Student: The target is the ATP synthase epsilon chain from Micrococcales: MAQLEVDLVDTDGTIWSGEARQVSAPASDGEIGILAGHTPVLSVLRHGEVRVIEAGGAVHRWSVEGGFLSVDGDQVTVVVDAAEAVAAGTSGR

The starting nanobody, numbered sequentially along its chain, is: QVQLQESGGGLVQPGGSLRLSCAASGFTFSDLDLSWVRQAPGEGREWVSYIHPRTGTIYYARSVKGRFTIARDNVKNTLYLLMDSLKSDDTAVYYCARLARDIREGRLFLHWGQGTQVTVSS

The two are predicted to dock like this:
Amino acid sequence: MAQLEVDLVDTDGTIWSGEARQVSAPASDGEIGILAGHTPVLSVLRHGEVRVIEAGGAVHRWSVEGGFLSVDGDQVTVVVDAAEAVAAGTSGR
Amino acid sequence: QVQLQESGGGLVQPGGSLRLSCAASGFTFSDLDLSWVRQAPGEGREWVSYIHPRTGTIYYARSVKGRFTIARDNVKNTLYLLMDSLKSDDTAVYYCARLARDIREGRLFLHWGQGTQVTVSS
Repeated sequence: MAQLEVDLVDTDGTIWSGEARQVSAPASDGEIGILAGHTPVLSVLRHGEVRVIEAGGAVHRWSVEGGFLSVDGDQVTVVVDAAEAVAAGTSGR
Repeated sequence: QVQLQESGGGLVQPGGSLRLSCAASGFTFSDLDLSWVRQAPGEGREWVSYIHPRTGTIYYARSVKGRFTIARDNVKNTLYLLMDSLKSDDTAVYYCARLARDIREGRLFLHWGQGTQVTVSS
């Protein structure tokens, strides 16, 4: 029922926007997972993978080189210098 | 109608200092997601620093942490970037940027100032 509103942005604008039940991200001190109702937070991101899981189970993944994640209410904004989408089933380098 | 105007750039020697300013008008300054972004010649843009409008929590890119300080003056509606111990790698155009939401589309857009040039050269 409760959903996150997610925006993934880089310096050119929005990479992805939509509703999700969960966002996970590579915080500098470990992986952070965000669900609806999370308290406000700003986390610094390291190199790693950002994942957005929709209510229906669809998973979106991006490889990121750092940035930050901001949570305020049910709005999650992930700000990165660059993000590269991880296609379904890909194992490429 | 939002206007962002950067100033304070210039030519400095390595190890020098500069203070950049971003004057903002046309909205409630204290509610804004404001940041500094830079673009070096031939490079992509990178986030430099961010200050959260509600919590005051600050992000710095690893390359500038410990040398740069972001500050916000809600009385003057001005965002600052205090840059110390400047290096040649800091040469770039520095932009003040805000994340704005288009009410009709619901998507975030980046709203930029015109930029101010910082050149670190001996």

Tutor: All structures and binding outcomes here are computed predictions, not laboratory measurements.

Student: Should Tyr59Glu, in the binder's CDR2, be considered a gain-of-binding replacement?

Tutor: Yes, it is predicted to gain binding, and it becomes the template for the next step. Tyr59 lies against target Val44, Gly67 and Phe68, and glutamate trades Gly67 for Leu42. Nearby, binder Tyr50 gains target Ser70 and Val79, while binder His52 hydrogen-bonds to the backbone of target Val71. The smaller side chain may let CDR2 settle closer.

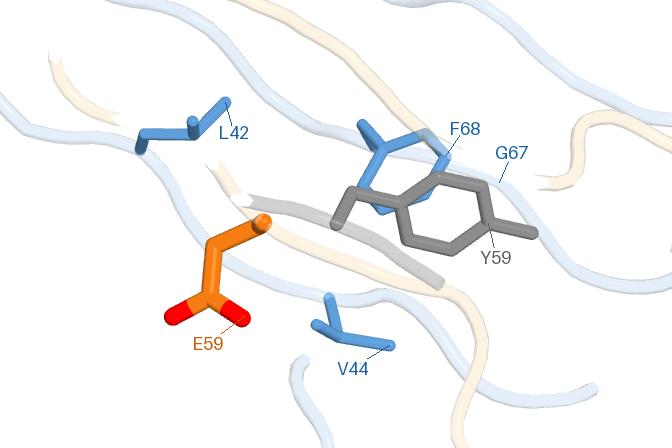
Tyr59Glu beside target Leu42, Val44, Gly67 and Phe68, with the old side chain gray, the new one orange and target residues blue. Each close-up shows one of several predicted models, with close polar atoms joined by dashes; the text goes by what most predictions agree on, which may be fewer bonds.

Student: Does binding get worse or better with Arg54Tyr, also in CDR2?

Tutor: Worse, by the prediction, so arginine stays. Binder Arg54 rests against target Asp72 and forms a salt bridge with it. The variant has no reliable placement on the target, plausibly because neutral tyrosine cannot supply that charge pairing.

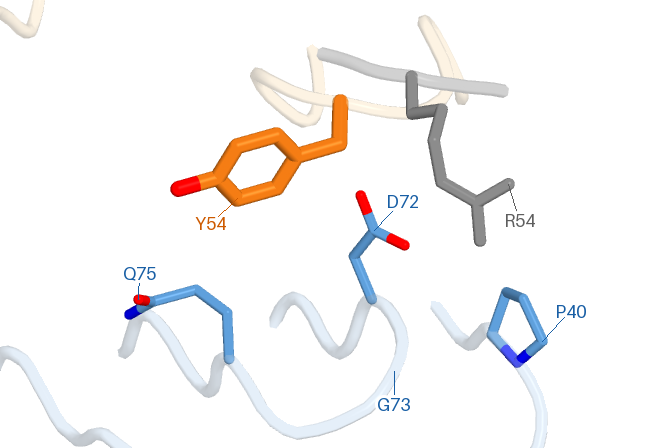
Arg54Tyr laid onto the earlier design's pose, near target Pro40, Asp72, Gly73 and Gln75.

Student: Rank Arg101Tyr, in CDR3, against the template: which binds more strongly?

Tutor: The template is expected to. Binder Arg101 makes a salt bridge with target Asp7 and a hydrogen bond to target Gln75. With tyrosine the binding geometry is uncertain, which suggests that this acidic site also needs a positive partner.

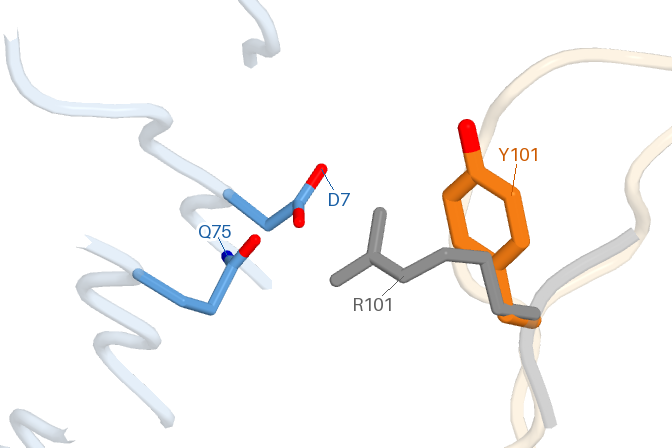
Arg101Tyr with target Asp7 and Gln75.

Student: Is Tyr50Phe, in CDR2, going to bind worse?

Tutor: No, about equally in the model, and the template keeps tyrosine. Phenylalanine still covers target Leu42, Phe68 and Val79, but loses Ser70, while binder Arg107 leaves target Thr14. On this hydrophobic patch, the ring seems to matter more than its hydroxyl.

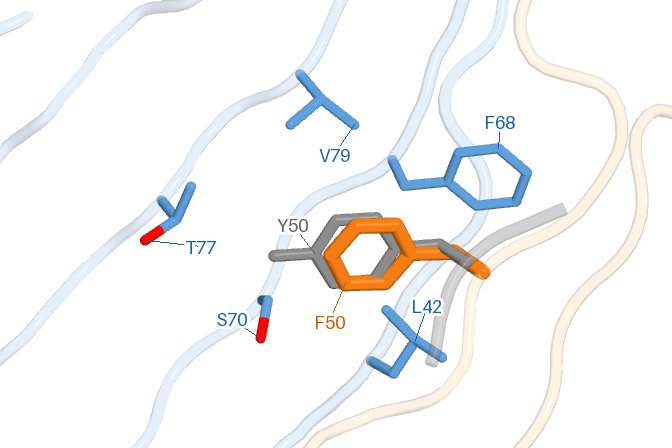
Tyr50Phe among target Leu42, Phe68, Ser70, Thr77 and Val79.

Student: Does Glu59Met count as a gain of binding?

Tutor: No, it brings a large predicted loss. Binder Glu59 meets target Leu42, Val44 and Phe68, whereas the methionine variant cannot be placed with confidence. Methionine would seem to suit such greasy neighbors, so the contacts do not explain this.

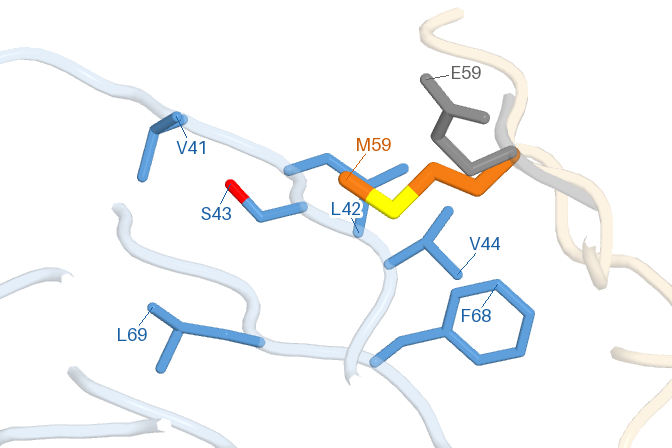
Glu59Met superimposed on the earlier design's pose, near target Leu42, Ser43, Val44 and Phe68.

Student: Is binding worse or better with Glu59Ile?

Tutor: Worse, the model suggests, so glutamate remains. Isoleucine keeps target Leu42 and Val44 but exchanges Phe68 for Ser43. The binder's framework Trp47 also loses contact with target Thr11 and Val80, including its hydrogen bond to the Val80 backbone. The branched side chain may shift how that neighboring surface sits.

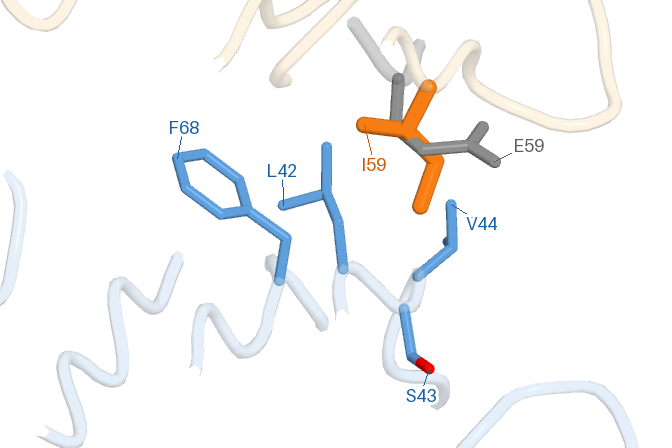
Glu59Ile with target Leu42, Ser43, Val44 and Phe68.

Student: Which binds more strongly, the template or Arg107Ser in CDR3?

Tutor: Neither; their predictions look equivalent, and arginine stays. Binder Arg107 leans on target Thr14, which serine only grazes. Binder Tyr50 also loses target Ser70, and binder His52 its hydrogen bond to target Val71. These contacts appear dispensable.

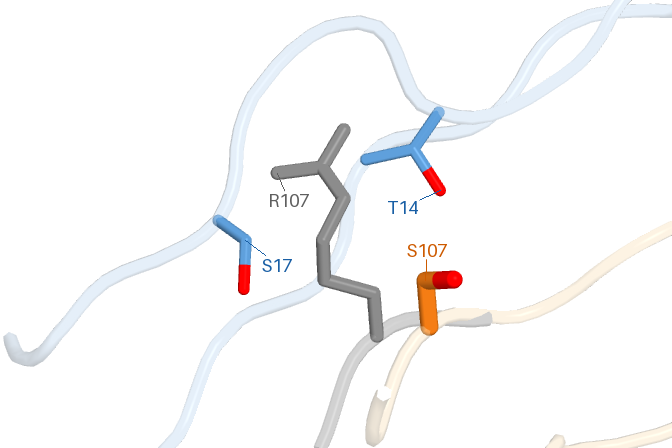
Arg107Ser near target Thr14 and Ser17.

Student: Will Tyr50Asp bind the target worse?

Tutor: Yes, it is predicted to be far worse. Binder Tyr50 spans target Leu42, Phe68, Ser70 and Val79, and with aspartate no dependable arrangement emerges. Since phenylalanine is tolerated, the likely cost is swapping a broad ring for a short, charged group on a mostly nonpolar surface.

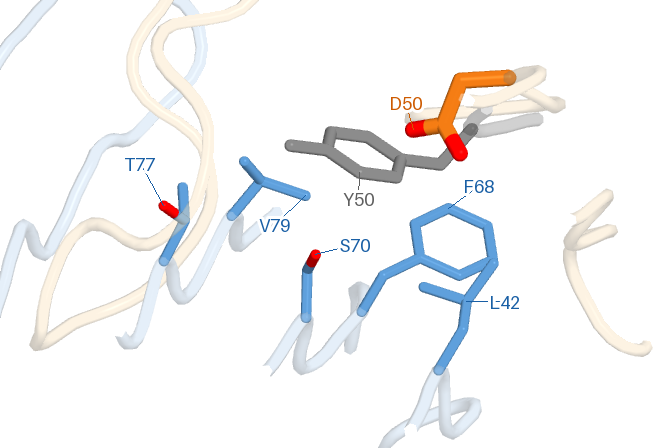
Tyr50Asp laid onto the earlier design's pose, among target Leu42, Phe68, Ser70 and Val79.

Student: Should Thr57Leu, in CDR2, be considered a gain-of-binding variant?

Tutor: Yes, computed binding improves, and the template now carries Leu57 with Glu59. Threonine touches only target Leu42, while leucine also reaches Pro40 and Val41. That wider hydrophobic contact probably outweighs the changes elsewhere: binder Glu46 approaches the like-charged target Asp81, and binder His52, Arg54 and Arg107 lose contacts with target Val71, Asp72 and Thr14, respectively. The Arg54 salt bridge survives.

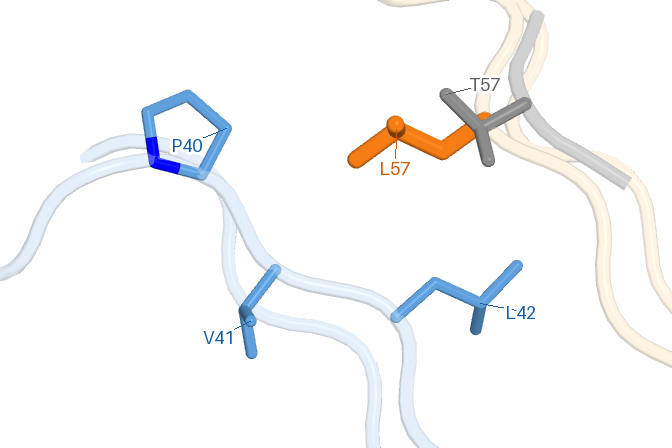
Thr57Leu beside target Pro40, Val41 and Leu42.

Student: On this template, does Glu59Tyr make binding worse or better?

Tutor: Most likely neither, by the prediction, so Glu59 stays. Glutamate now meets target Leu42, Ser43 and Phe68; tyrosine covers Leu42, Val44, Gly67 and Phe68. Binder Arg107 and Leu108 gain contacts with target Thr14, but binder Trp47 loses target Phe68, and binder Tyr50 loses target Ser70 and Val79. Glutamate's advantage in the first step therefore seems to depend on the surrounding sequence.

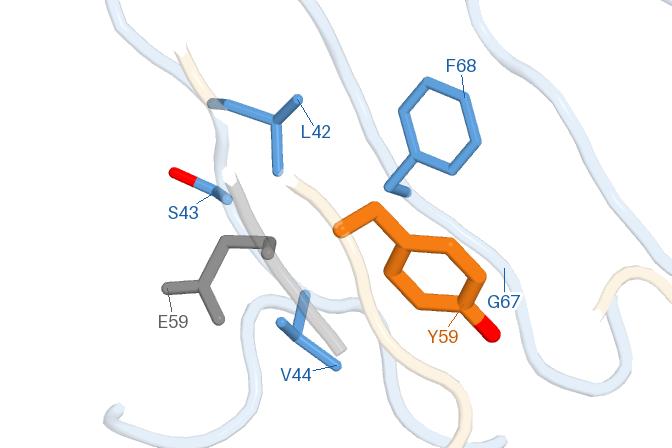
Glu59Tyr with target Leu42, Ser43, Val44, Gly67 and Phe68.

Student: How does Glu59Gln rank against the template?

Tutor: They look equivalent in predicted binding, and the template stands. Glutamine keeps target Leu42 and Phe68, trades Ser43 for Val44, and hydrogen-bonds to the Leu42 backbone. A negative charge apparently is not required here.

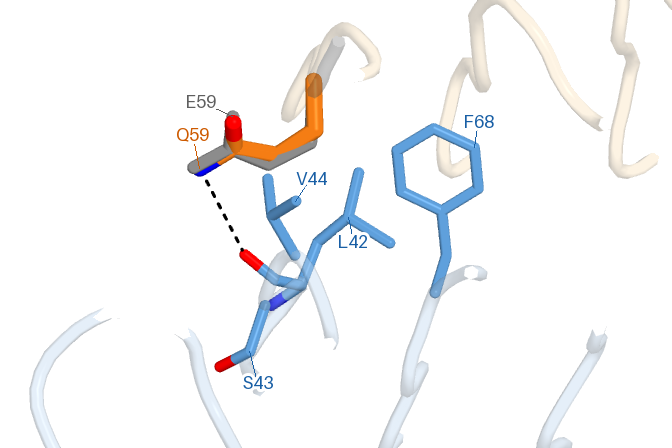
Glu59Gln near target Leu42, Ser43, Val44 and Phe68.

Student: With Leu57 in the binder, is Glu59Met going to bind worse?

Tutor: Yes, again far worse in the model. Glutamate's contacts with target Leu42, Ser43 and Phe68 give way to an uncertain placement. Glutamate, glutamine and tyrosine all have polar tips, which methionine and isoleucine lack. The position may need carbon atoms for packing plus an end suited to water or backbone groups.

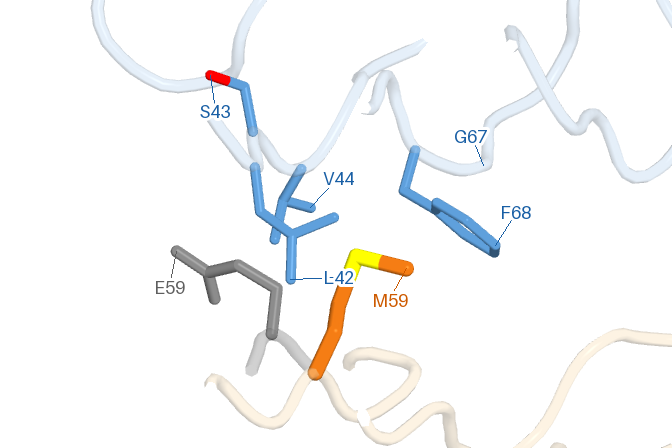
Glu59Met among target Leu42, Ser43, Val44, Gly67 and Phe68.

Student: Is Leu108Tyr, in CDR3, a gain-of-binding replacement?

Tutor: No, it is expected to lose binding. Binder Leu108 sits against target Asp7 and Val9, and its backbone hydrogen-bonds to target Thr14. Tyrosine keeps that packing and adds contact and a hydrogen bond with target Thr77, but loses the Thr14 bond. Binder Glu46 also moves away from target Asp81. Despite those apparent benefits, the bulky ring may displace the loop.

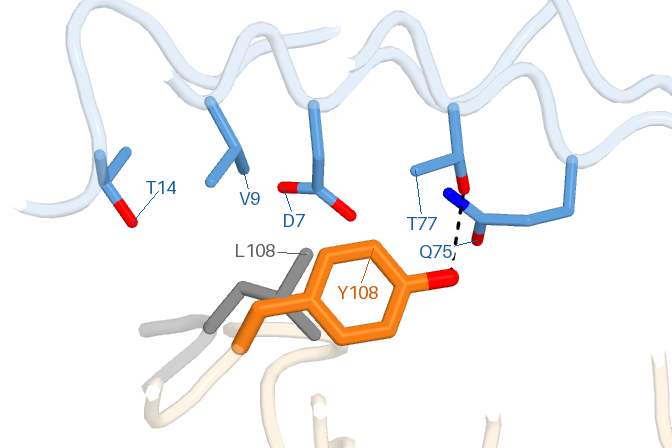
Leu108Tyr with target Asp7, Val9, Thr14, Gln75 and Thr77.

Student: Does binding get worse or better with Leu108Ala?

Tutor: Neither, as modelled, so leucine is retained. Alanine loses target Val9 but keeps Asp7 and the backbone bond to Thr14. Binder Leu110 picks up target Val9, while binder Arg101 rests against target Gln75 and moves its hydrogen bond to target Thr77. Neighbors seem able to compensate for a small residue here.

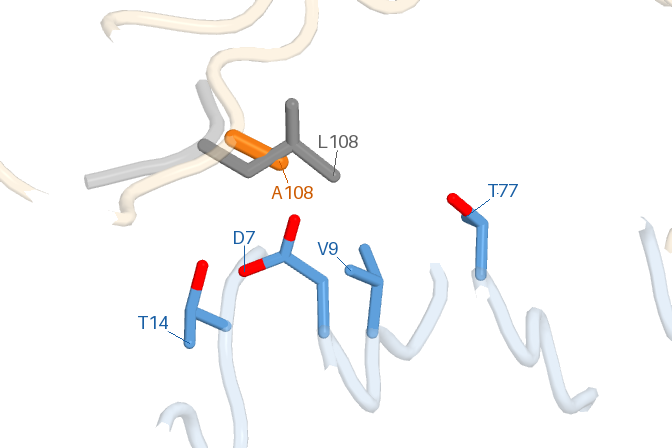
Leu108Ala beside target Asp7, Val9, Thr14 and Thr77.

Student: Rank Leu32Asp, in CDR1, against the template: which is stronger?

Tutor: The variant is predicted to be stronger and becomes the template. Neither residue makes steady contact with the target, and the only addition is binder Arg101 lying against target Gln75. An indirect effect on loop shape is possible, but the contacts leave the gain largely unexplained.

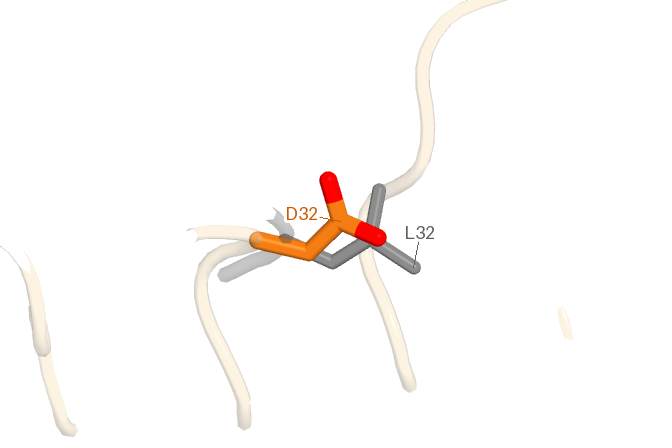
Leu32Asp, with no target residue close enough to be drawn.

Student: Is Leu57Tyr going to bind worse?

Tutor: No, predicted binding is about equal, and leucine stays. Both side chains cover target Pro40, Val41 and Leu42, suggesting that reaching across this patch matters more than having an aliphatic or aromatic group.

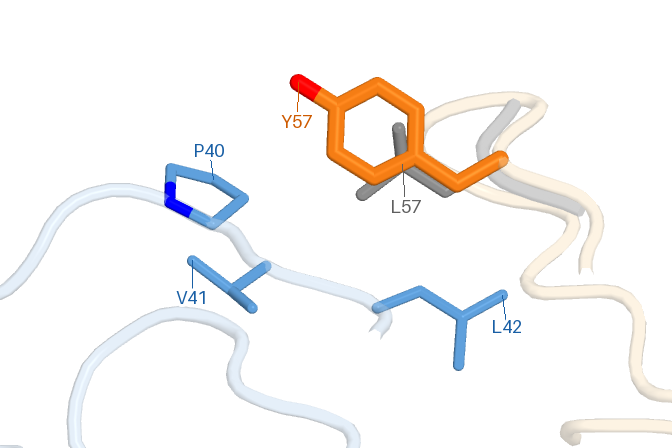
Leu57Tyr against target Pro40, Val41 and Leu42.

Student: Which design is best overall?

Tutor: The one combining Leu32Asp, Thr57Leu and Tyr59Glu. Its predicted binding is far better than the starting design's, with moderate confidence in the modelled interface. Its sequence is: QVQLQESGGGLVQPGGSLRLSCAASGFTFSDDDLSWVRQAPGEGREWVSYIHPRTGLIEYARSVKGRFTIARDNVKNTLYLLMDSLKSDDTAVYYCARLARDIREGRLFLHWGQGTQVTVSS

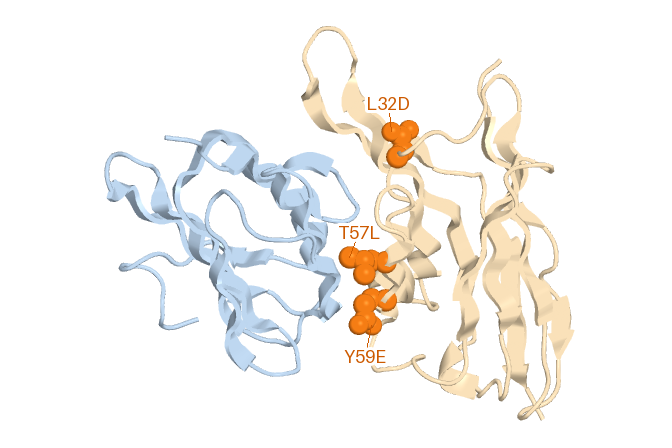
The whole final complex, with the target pale blue, the binder pale orange and side chains that differ from the start as orange spheres.

Student: What does this target want from a binder?

Tutor: The predictions favor hydrophobic coverage of its strands, supported by charge pairs. An aromatic ring at binder position 50 covers target Leu42, Phe68 and Val79, and leucine or tyrosine at binder position 57 reaches target Pro40 through Leu42. Binder Arg54 and Arg101 pair with target Asp72 and Asp7. The binder's framework Arg45, Trp47 and Trp112, with CDR3 Leu110, gather around target Thr11, and Trp47 also meets target Val79 through Asp81, though no replacement tests those positions.

Elsewhere in the binder, the predictions favor a polar-tipped side chain at 59 and aspartate over leucine at 32, while tolerating serine at 107 and alanine at 108. They argue against methionine or isoleucine at 59, aspartate at 50, and tyrosine at 108 or in place of either salt-bridging arginine.